Researcher: What surface does this antibody Fv cover?

Modeller: A patch made mostly of strands, with an adjoining loop and a few helical residues, on ATP synthase subunit delta from the Microgenomates group. Every structure and outcome here reflects a computed picture of the interface, not a measurement.

Researcher: The target sequence is: MDENKVAPTIIGVVSSVETNEEQRRKIKDKALQIFDLKSADFRFSVDKTLIGGFVLLYKSMVLDLSIKRKLSEMV

The starting design is: VH: QVQLVQSGAEVKKPGESVKVSCKASGYTSRIYYMHWVRQAPGQGLEWMGWIRNPFDEIQYNEKFKGRVTITADKSTSTAYMELSSLRSEDTAVYYCARTSNGKEYWGQGTTVTVSS VL: DIQMTQSPSSLSASVGDRVTITCKASQNVNKLLAWYQQKPGKAPKLLISSASTLQSGVPSRFSGSGSGTDFTLTISSLQPEDFATYFCQQSEDDPLTFGQGTKVEIK

Co-folded model of the target and the binder:
């Protein structure tokens, strides 16, 4: 018997700006590649304070690819 | 400066439930995890689960699945952890911990005593 | 679940001593390993993240090293305020798990 999990694999994406379908597809493909996953449910939100780029959230992992983070690392 | 203030100590009987609150103040980040971690007397730390903004995603430690419920009220910046069907081994200090933007903050802890 | 095993469980040391605490993971956790300090009646305090990244405000006598399964916390010259219990914690996979703790006491 195949048991389905109640909570499927979910990846959160917080982008610096609103995204269109093509941008979302590219982000999804990259996220699946980074986390070595075949598929996932994606949820998108916007946070302009990131300045540029995006943040990926998967389980307890945070992959911060934002311009805000890169600027804070330079100082 | 973020501060996390938890609700006060509780004394419970086996079979009851407890709901611990954790209010965050002085903080505006929209990307964060709120973790719940407990510590039995003289013992180590045990992760119970997290709730994450954005999306209000929740993950539980399987050990507690079915007995623990983690929620949040964004209007009051308060997170909650409810543990049901209490047993004496649930006697512990319960902590909330918030992680965001590479920083981590802990509440002061809430002592829950389960005794007959 | 990834099990974290610390050594030793306790130790006695004098002010000025070099203290080394080890942490072993049952599986590869890459560098996703944190070290915490906890004093009686207080919440844990994050000292080191990502195996070796010293947190802001933490004295430079604390250092961390390792990757994979074997990790070390070192206090180069123990101070009176360092008598506490230390925990490692992995964040590679859920559930997040802690080592059992190492109590550092006055000799």
């Amino acid at each position: 018997m195949d048991e389905n999990k109640v909570a499927p694999t979910i990846i959160g994406v917080v982008s610096s700006v609103e995204t269109n379908e093509e941008q979302r597809r590219k982000i999804k493909d990259k996220a699946l590649q980074i986390f070595d996953l075949k598929s996932a449910d994606f949820r998108f939100s916007v946070d302009k304070t990131l300045i540029g780029g995006f943040v990926l959230l998967y389980k307890s992992m945070v992959l911060d690819l934002s311009i805000k983070r890169k600027l804070s690392e330079m100082v | 400066q973020v501060q996390l203030v938890q609700s006060g100590a509780e004394v419970k009987k086996p079979g009851e439930s407890v709901k611990v609150s954790c209010k965050a103040s002085g903080y505006t980040s929209r990307i964060y995890y709120m973790h719940w971690v407990r510590q039995a007397p003289g013992q180590g730390l045990e992760w119970m689960g997290w709730i994450r903004n954005p999306f209000d995603e929740i993950q539980y430690n399987e050990k507690f699945k079915g007995r623990v419920t983690i929620t949040a009220d964004k209007s009051t910046s308060t997170a909650y952890m409810e543990l049901s069907s209490l047993r004496s081994e649930d006697t512990a200090v319960y902590y909330c911990a918030r992680t965001s933007n590479g920083k981590e903050y802990w509440g002061q802890g809430t002592t829950v005593t389960v005794s007959s | 679940d990834i099990q974290m095993t610390q050594s030793p469980s306790s130790l006695s040391a004098s002010v000025g001593d070099r203290v080394t605490i080890t942490c072993k993971a049952s599986q590869n956790v890459n560098k996703l390993l944190a070290w915490y300090q906890q004093k009686p009646g207080k919440a844990p305090k994050l000292l080191i993240s990502s195996a070796s990244t010293l947190q802001s405000g933490v004295p430079s006598r604390f250092s961390g090293s390792g990757s994979g399964t074997d990790f070390t916390l070192t206090i180069s010259s123990l101070q009176p305020e360092d008598f506490a219990t230390y925990f490692c914690q992995q964040s590679e996979d859920d559930p997040l798990t802690f080592g059992q703790g190492t109590k550092v006491e006055i000799k």

HC and LC mark the binder's heavy and light chains, each numbered sequentially. How does HC W50R in CDR-H2 fare?

Modeller: It is a poorer predicted binder. HC Trp50 rests against target Lys59 and hydrogen-bonds to target Ser60. The mutant cannot be placed reliably, but arginine may be unwelcome beside a positively charged lysine.

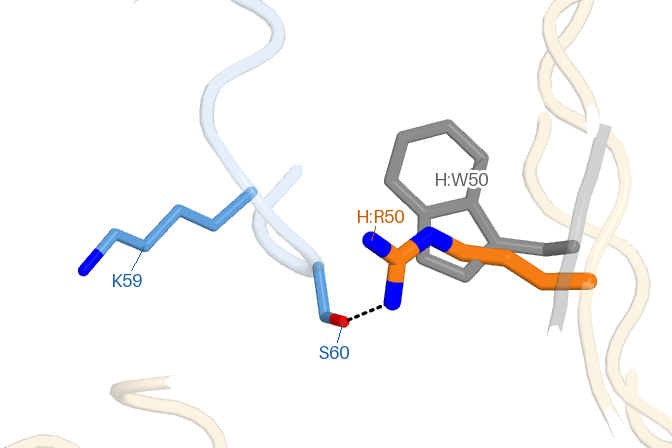
HC W50R beside target Lys59 and Ser60, with the old side chain gray, the new one orange and target residues blue. In every panel, a dashed line is a polar contact in that particular model; the text follows the consensus of the predictions, so the two can differ.

Researcher: And HC R52I, in the same loop?

Modeller: Predicted affinity decreases. HC Arg52 lies against target Leu57 and hydrogen-bonds to the backbone of target Lys59. Isoleucine's side chain cannot make that bond, a plausible cost, though the mutant's pose is uncertain.

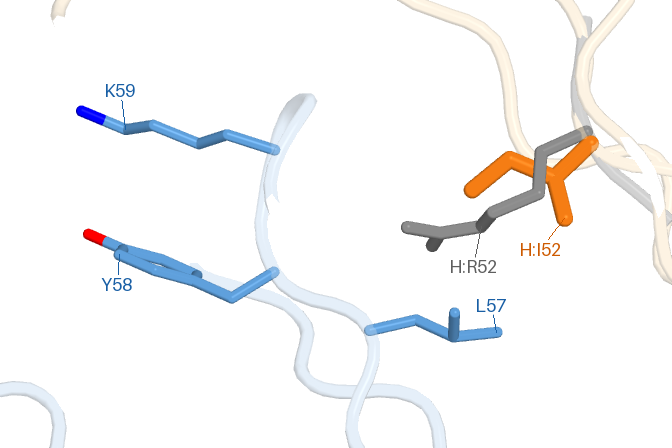
HC R52I, overlaid on the parent's pose, near target Leu57, Tyr58 and Lys59.

Researcher: What about HC Y33I, F55E and E57W together?

Modeller: The calculation disfavors them. In CDR-H1, HC Tyr33 contacts target Ser60 and Val62 and hydrogen-bonds to the Lys59 backbone. In CDR-H2, HC Phe55 covers target Gly12, Arg43, Phe44 and Ser45, while HC Glu57 forms a salt bridge with that arginine. With simultaneous changes and no dependable pose, blame cannot be assigned.

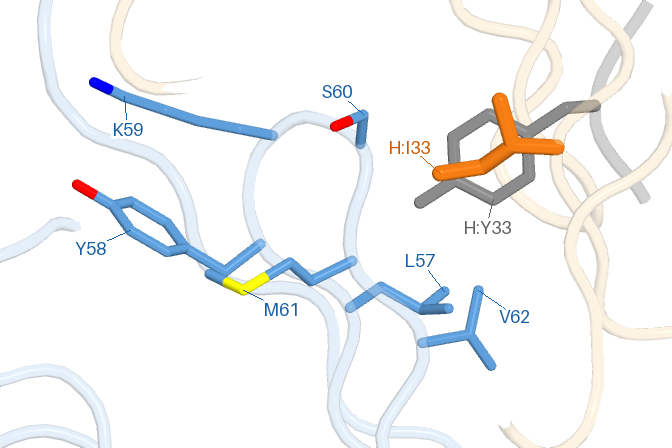
HC Y33I beside the target stretch from Leu57 to Val62.

Researcher: What does HC Y33W do alone?

Modeller: It lowers predicted affinity. Tryptophan stays aromatic but is bulkier and lacks tyrosine's hydroxyl, so it may fit poorly by the target Lys59 backbone. Its own contacts are unresolved.

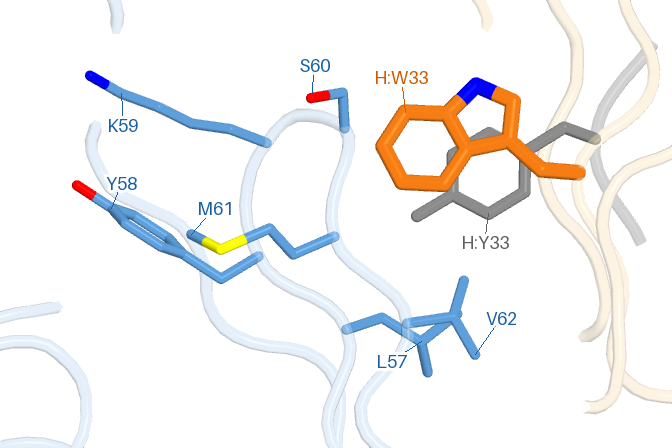
HC Y33W near target Lys59, Ser60 and Val62.

Researcher: And HC I31L, Y33I and F55L combined?

Modeller: This mutant is a poorer predicted binder. HC Ile31 in CDR-H1 nestles among target Val14, Leu50, Val55 and Leu57. The replacements are all hydrophobic but reshape that residue and remove two rings, suggesting that greasiness alone is insufficient. No trustworthy pose shows which change matters.

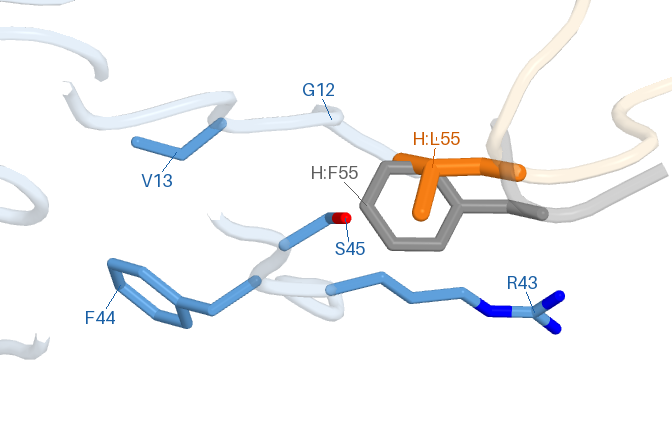
HC F55L, overlaid on the parent's pose, near target Gly12, Arg43 and Ser45.

Researcher: How about HC F55Y?

Modeller: It is disfavored by the calculation. Tyrosine only adds a hydroxyl, so perhaps the ring's seat by target Gly12 and Arg43 tolerates little extra size or polarity. The mutant's placement is too uncertain to confirm that.

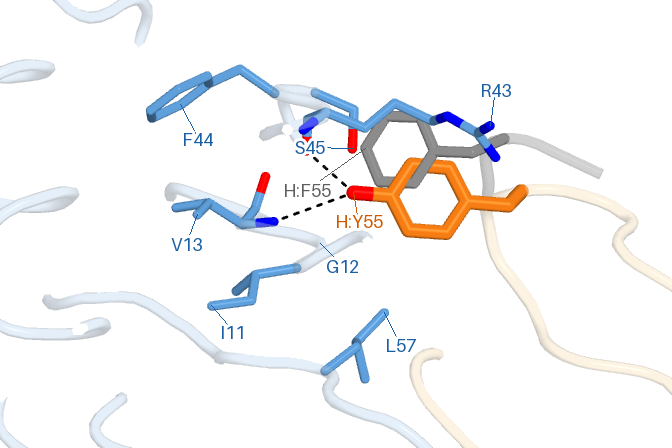
HC F55Y near target Gly12, Arg43, Phe44 and Ser45.

Researcher: What happens next door with HC P54L?

Modeller: Predicted affinity falls, so the starting design remains the parent. HC Pro54 fits against target Val14, Ser45 and Leu57. Leucine's branched shape might suit that spot poorly, but no clear pose emerges.

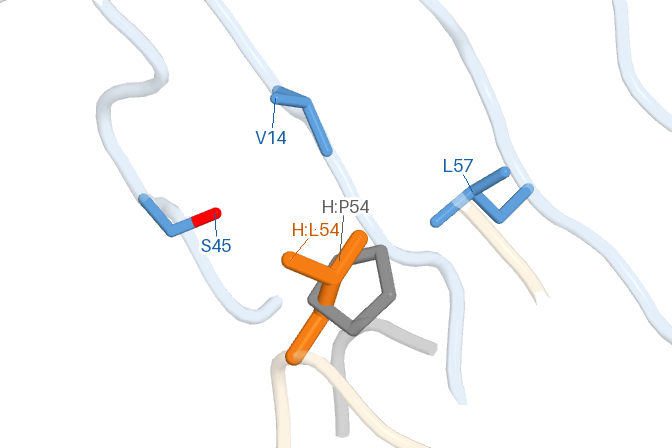
HC P54L with target Val14, Ser45 and Leu57.

Researcher: And HC E57D?

Modeller: It is a far better predicted binder and becomes the parent. The shorter acid gives up the salt bridge and only grazes target Ile10 and Arg43. Elsewhere, HC Arg52 gains a hydrogen bond to the target Ile10 backbone, HC Phe55 reaches target Val13, and LC Leu96 meets target Ser60. Aspartate's own contacts do not explain the gain; the shorter side chain may let other residues settle closer.

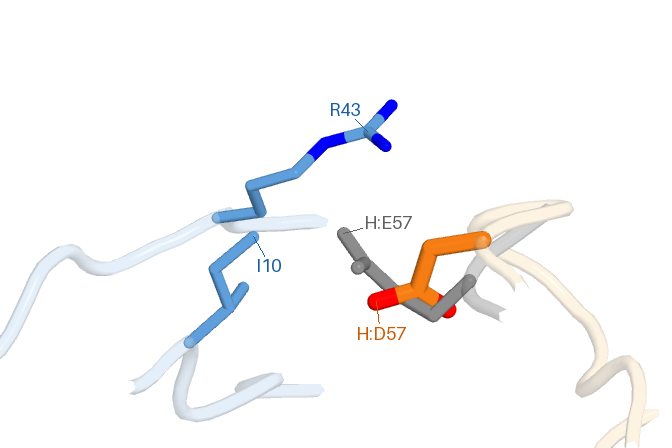
HC E57D with target Ile10 and Arg43.

Researcher: On that parent, what do HC R30T, R52Q and P54H do?

Modeller: Predicted affinity increases, and all three carry forward. HC Arg30 in CDR-H1 only brushes target Asp47, and threonine makes no lasting contact. HC Gln52 keeps the packing on target Leu57 without arginine's bond to Ile10. HC His54 retains proline's contacts with target Val14 and Ser45 and adds a hydrogen bond to that serine.

The pose also shifts. HC Ser29 hydrogen-bonds to target Lys68 through both backbone and side chain, and HC Asp57 forms a salt bridge with target Arg43, while HC Tyr33 and Trp50 let go of target Lys59. The new polar bonds may outweigh the losses, but no single mutation can take the credit.

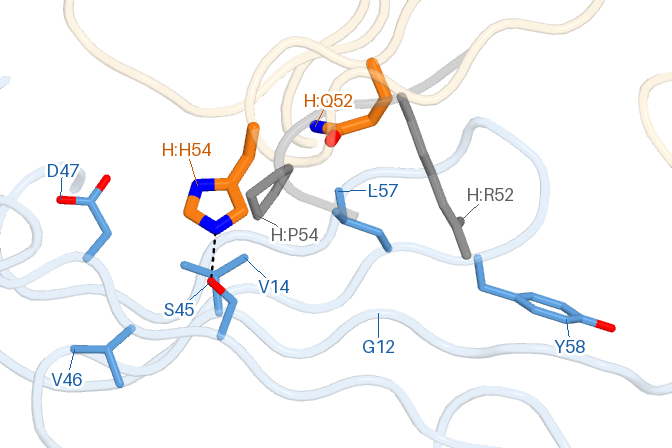
HC P54H and R52Q near target Val14, Ser45 and Leu57.

Researcher: How does HC Y33L compare with this parent?

Modeller: The calculation disfavors it. Tyrosine spans target Leu57, Ser60 and Val62, whereas leucine reaches only the serine. HC Ser29 also loses its bonds to target Lys68, and HC Asn101 its contact with target Arg69. Taken with the tryptophan mutant, this suggests that tyrosine's particular size and shape suit the site.

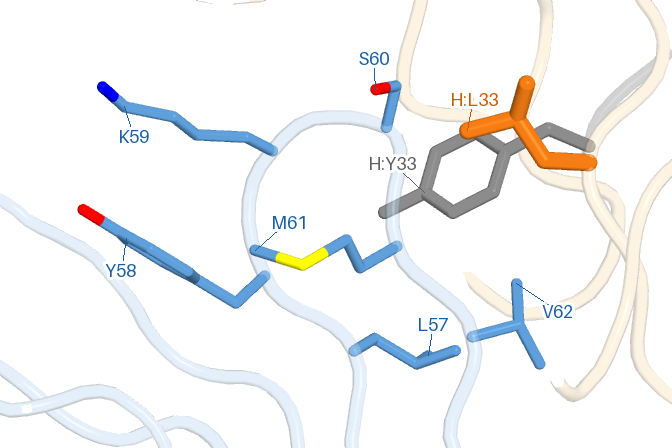
HC Y33L near target Leu57, Ser60 and Val62.

Researcher: What about HC N101R in CDR-H3?

Modeller: Predicted affinity decreases sharply. Asparagine hydrogen-bonds backbone to backbone with target Val62, bonds to the target Asp64 backbone, and lies against Asp64 and Arg69. Arginine gains a salt bridge with Asp64 but loses those hydrogen bonds. HC Tyr33 regains target Lys59, while HC Ser29 releases target Lys68. A charge pair apparently cannot replace close pairing with the strand's backbone.

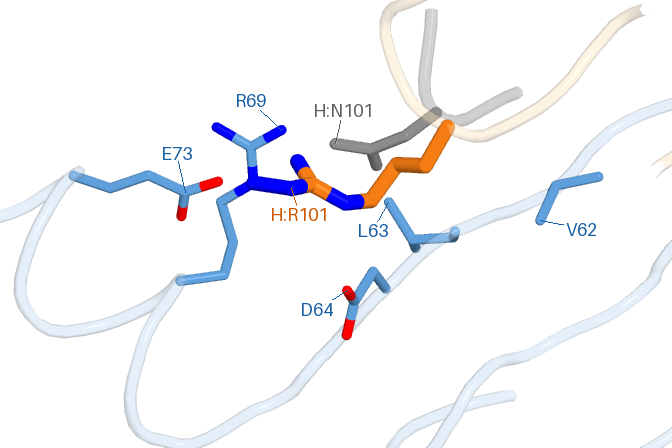
HC N101R near target Val62, Asp64 and Arg69.

Researcher: And LC L96Q in CDR-L3?

Modeller: It is favored by the calculation and becomes the parent. Leucine merely skims target Ser60, while glutamine hydrogen-bonds to it. An amide probably suits this polar loop residue better, even though HC Ser29 loses its side-chain bond to target Lys68.

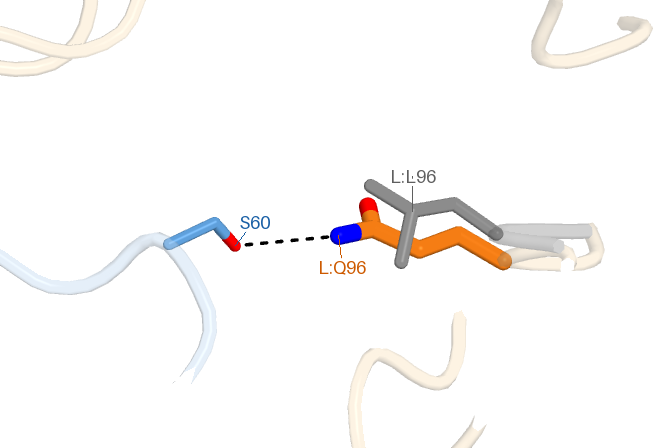
LC L96Q with target Ser60.

Researcher: What comes of HC M34D in CDR-H1?

Modeller: Predicted affinity is essentially unchanged, and the parent keeps methionine. Neither residue holds a contact with the target, which may explain the indifference. That does not show that aspartate is harmless to folding.

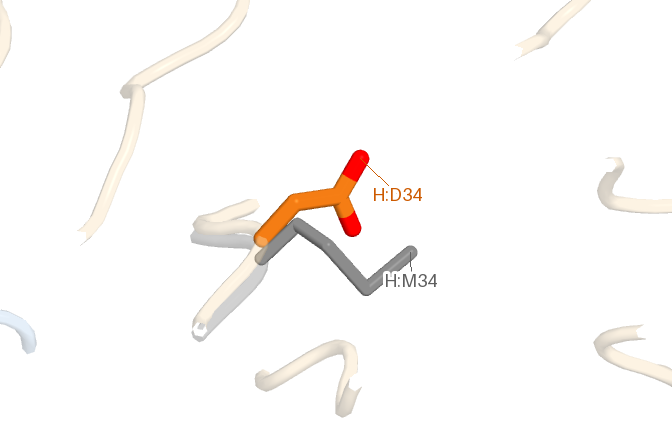
HC M34D, with no target residue close enough to draw.

Researcher: And LC T53S in CDR-L2?

Modeller: It is a comparable predicted binder, so the parent stands. Neither threonine nor serine engages the target steadily, so the missing methyl group presumably matters little.

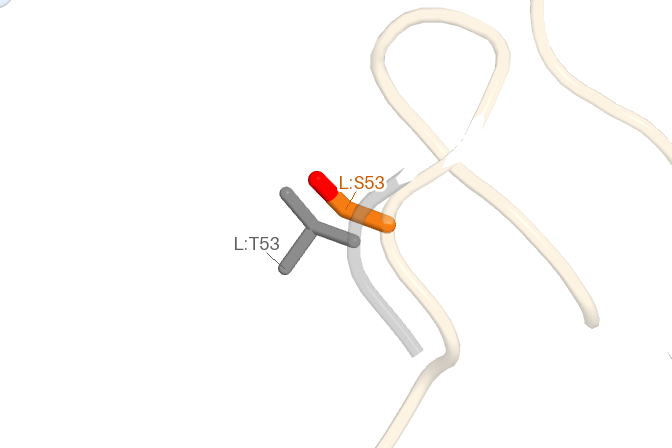
LC T53S, with no target residue near enough to show.

Researcher: How does HC F55D fare?

Modeller: It is a far poorer predicted binder, and the parent keeps phenylalanine. The ring lies across target Val14, Arg43, Ser45 and Leu57, whereas aspartate makes only a salt bridge with that arginine. HC Tyr33 and Gln52 also come away from target Leu57, and HC His54 no longer packs against target Ser45. The ring probably both covers the strands and keeps its neighbors seated, which a small charged side chain seems unable to do.

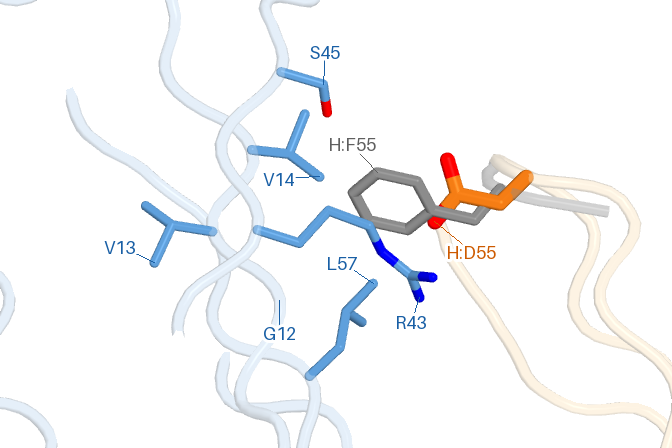
HC F55D near target Val14, Arg43, Ser45 and Leu57.

Researcher: Which design comes out best overall?

Modeller: The one carrying HC R30T, R52Q, P54H and E57D with LC L96Q. It is a far better predicted binder than the start, with a confidently modelled interface.

Its sequence is: VH: QVQLVQSGAEVKKPGESVKVSCKASGYTSTIYYMHWVRQAPGQGLEWMGWIQNHFDDIQYNEKFKGRVTITADKSTSTAYMELSSLRSEDTAVYYCARTSNGKEYWGQGTTVTVSS VL: DIQMTQSPSSLSASVGDRVTITCKASQNVNKLLAWYQQKPGKAPKLLISSASTLQSGVPSRFSGSGSGTDFTLTISSLQPEDFATYFCQQSEDDPQTFGQGTKVEIK

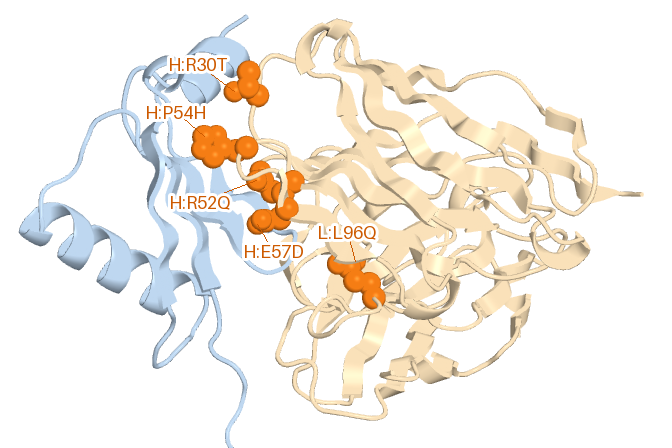
The final complex, with the target pale blue, the binder pale orange and side chains that differ from the start as orange spheres.

Researcher: What does this target want from a binder?

Modeller: The predictions favor closely fitted hydrophobic and aromatic cover on the strands: HC Ile31 over target Val14, Val55 and Leu57, HC Phe55 over target Val14, Arg43, Ser45 and Leu57, and HC Tyr33 across target Leu57 and Ser60 to Val62.

Around that core, they favor polar groups of suitable reach. The short acid HC Asp57 pairs with target Arg43, the small amide HC Asn101 grips the target backbone at Val62 and Asp64, and LC Gln96 bonds to target Ser60, which the HC Trp50 ring also covers. HC His54 bonds to target Ser45 and HC Gln52 rests on target Leu57, though both are favored only as part of a group. LC Leu32 and Glu92 give target Lys59 packing and a salt bridge, but no mutant tests them.

The predictions argue against arginine at HC 50 or 101, isoleucine at HC 52, leucine at HC 54, and the tested replacements of HC Tyr33 and Phe55, even by other aromatics. Above all, they disfavor gaining a salt bridge at the expense of ring packing or backbone hydrogen bonds.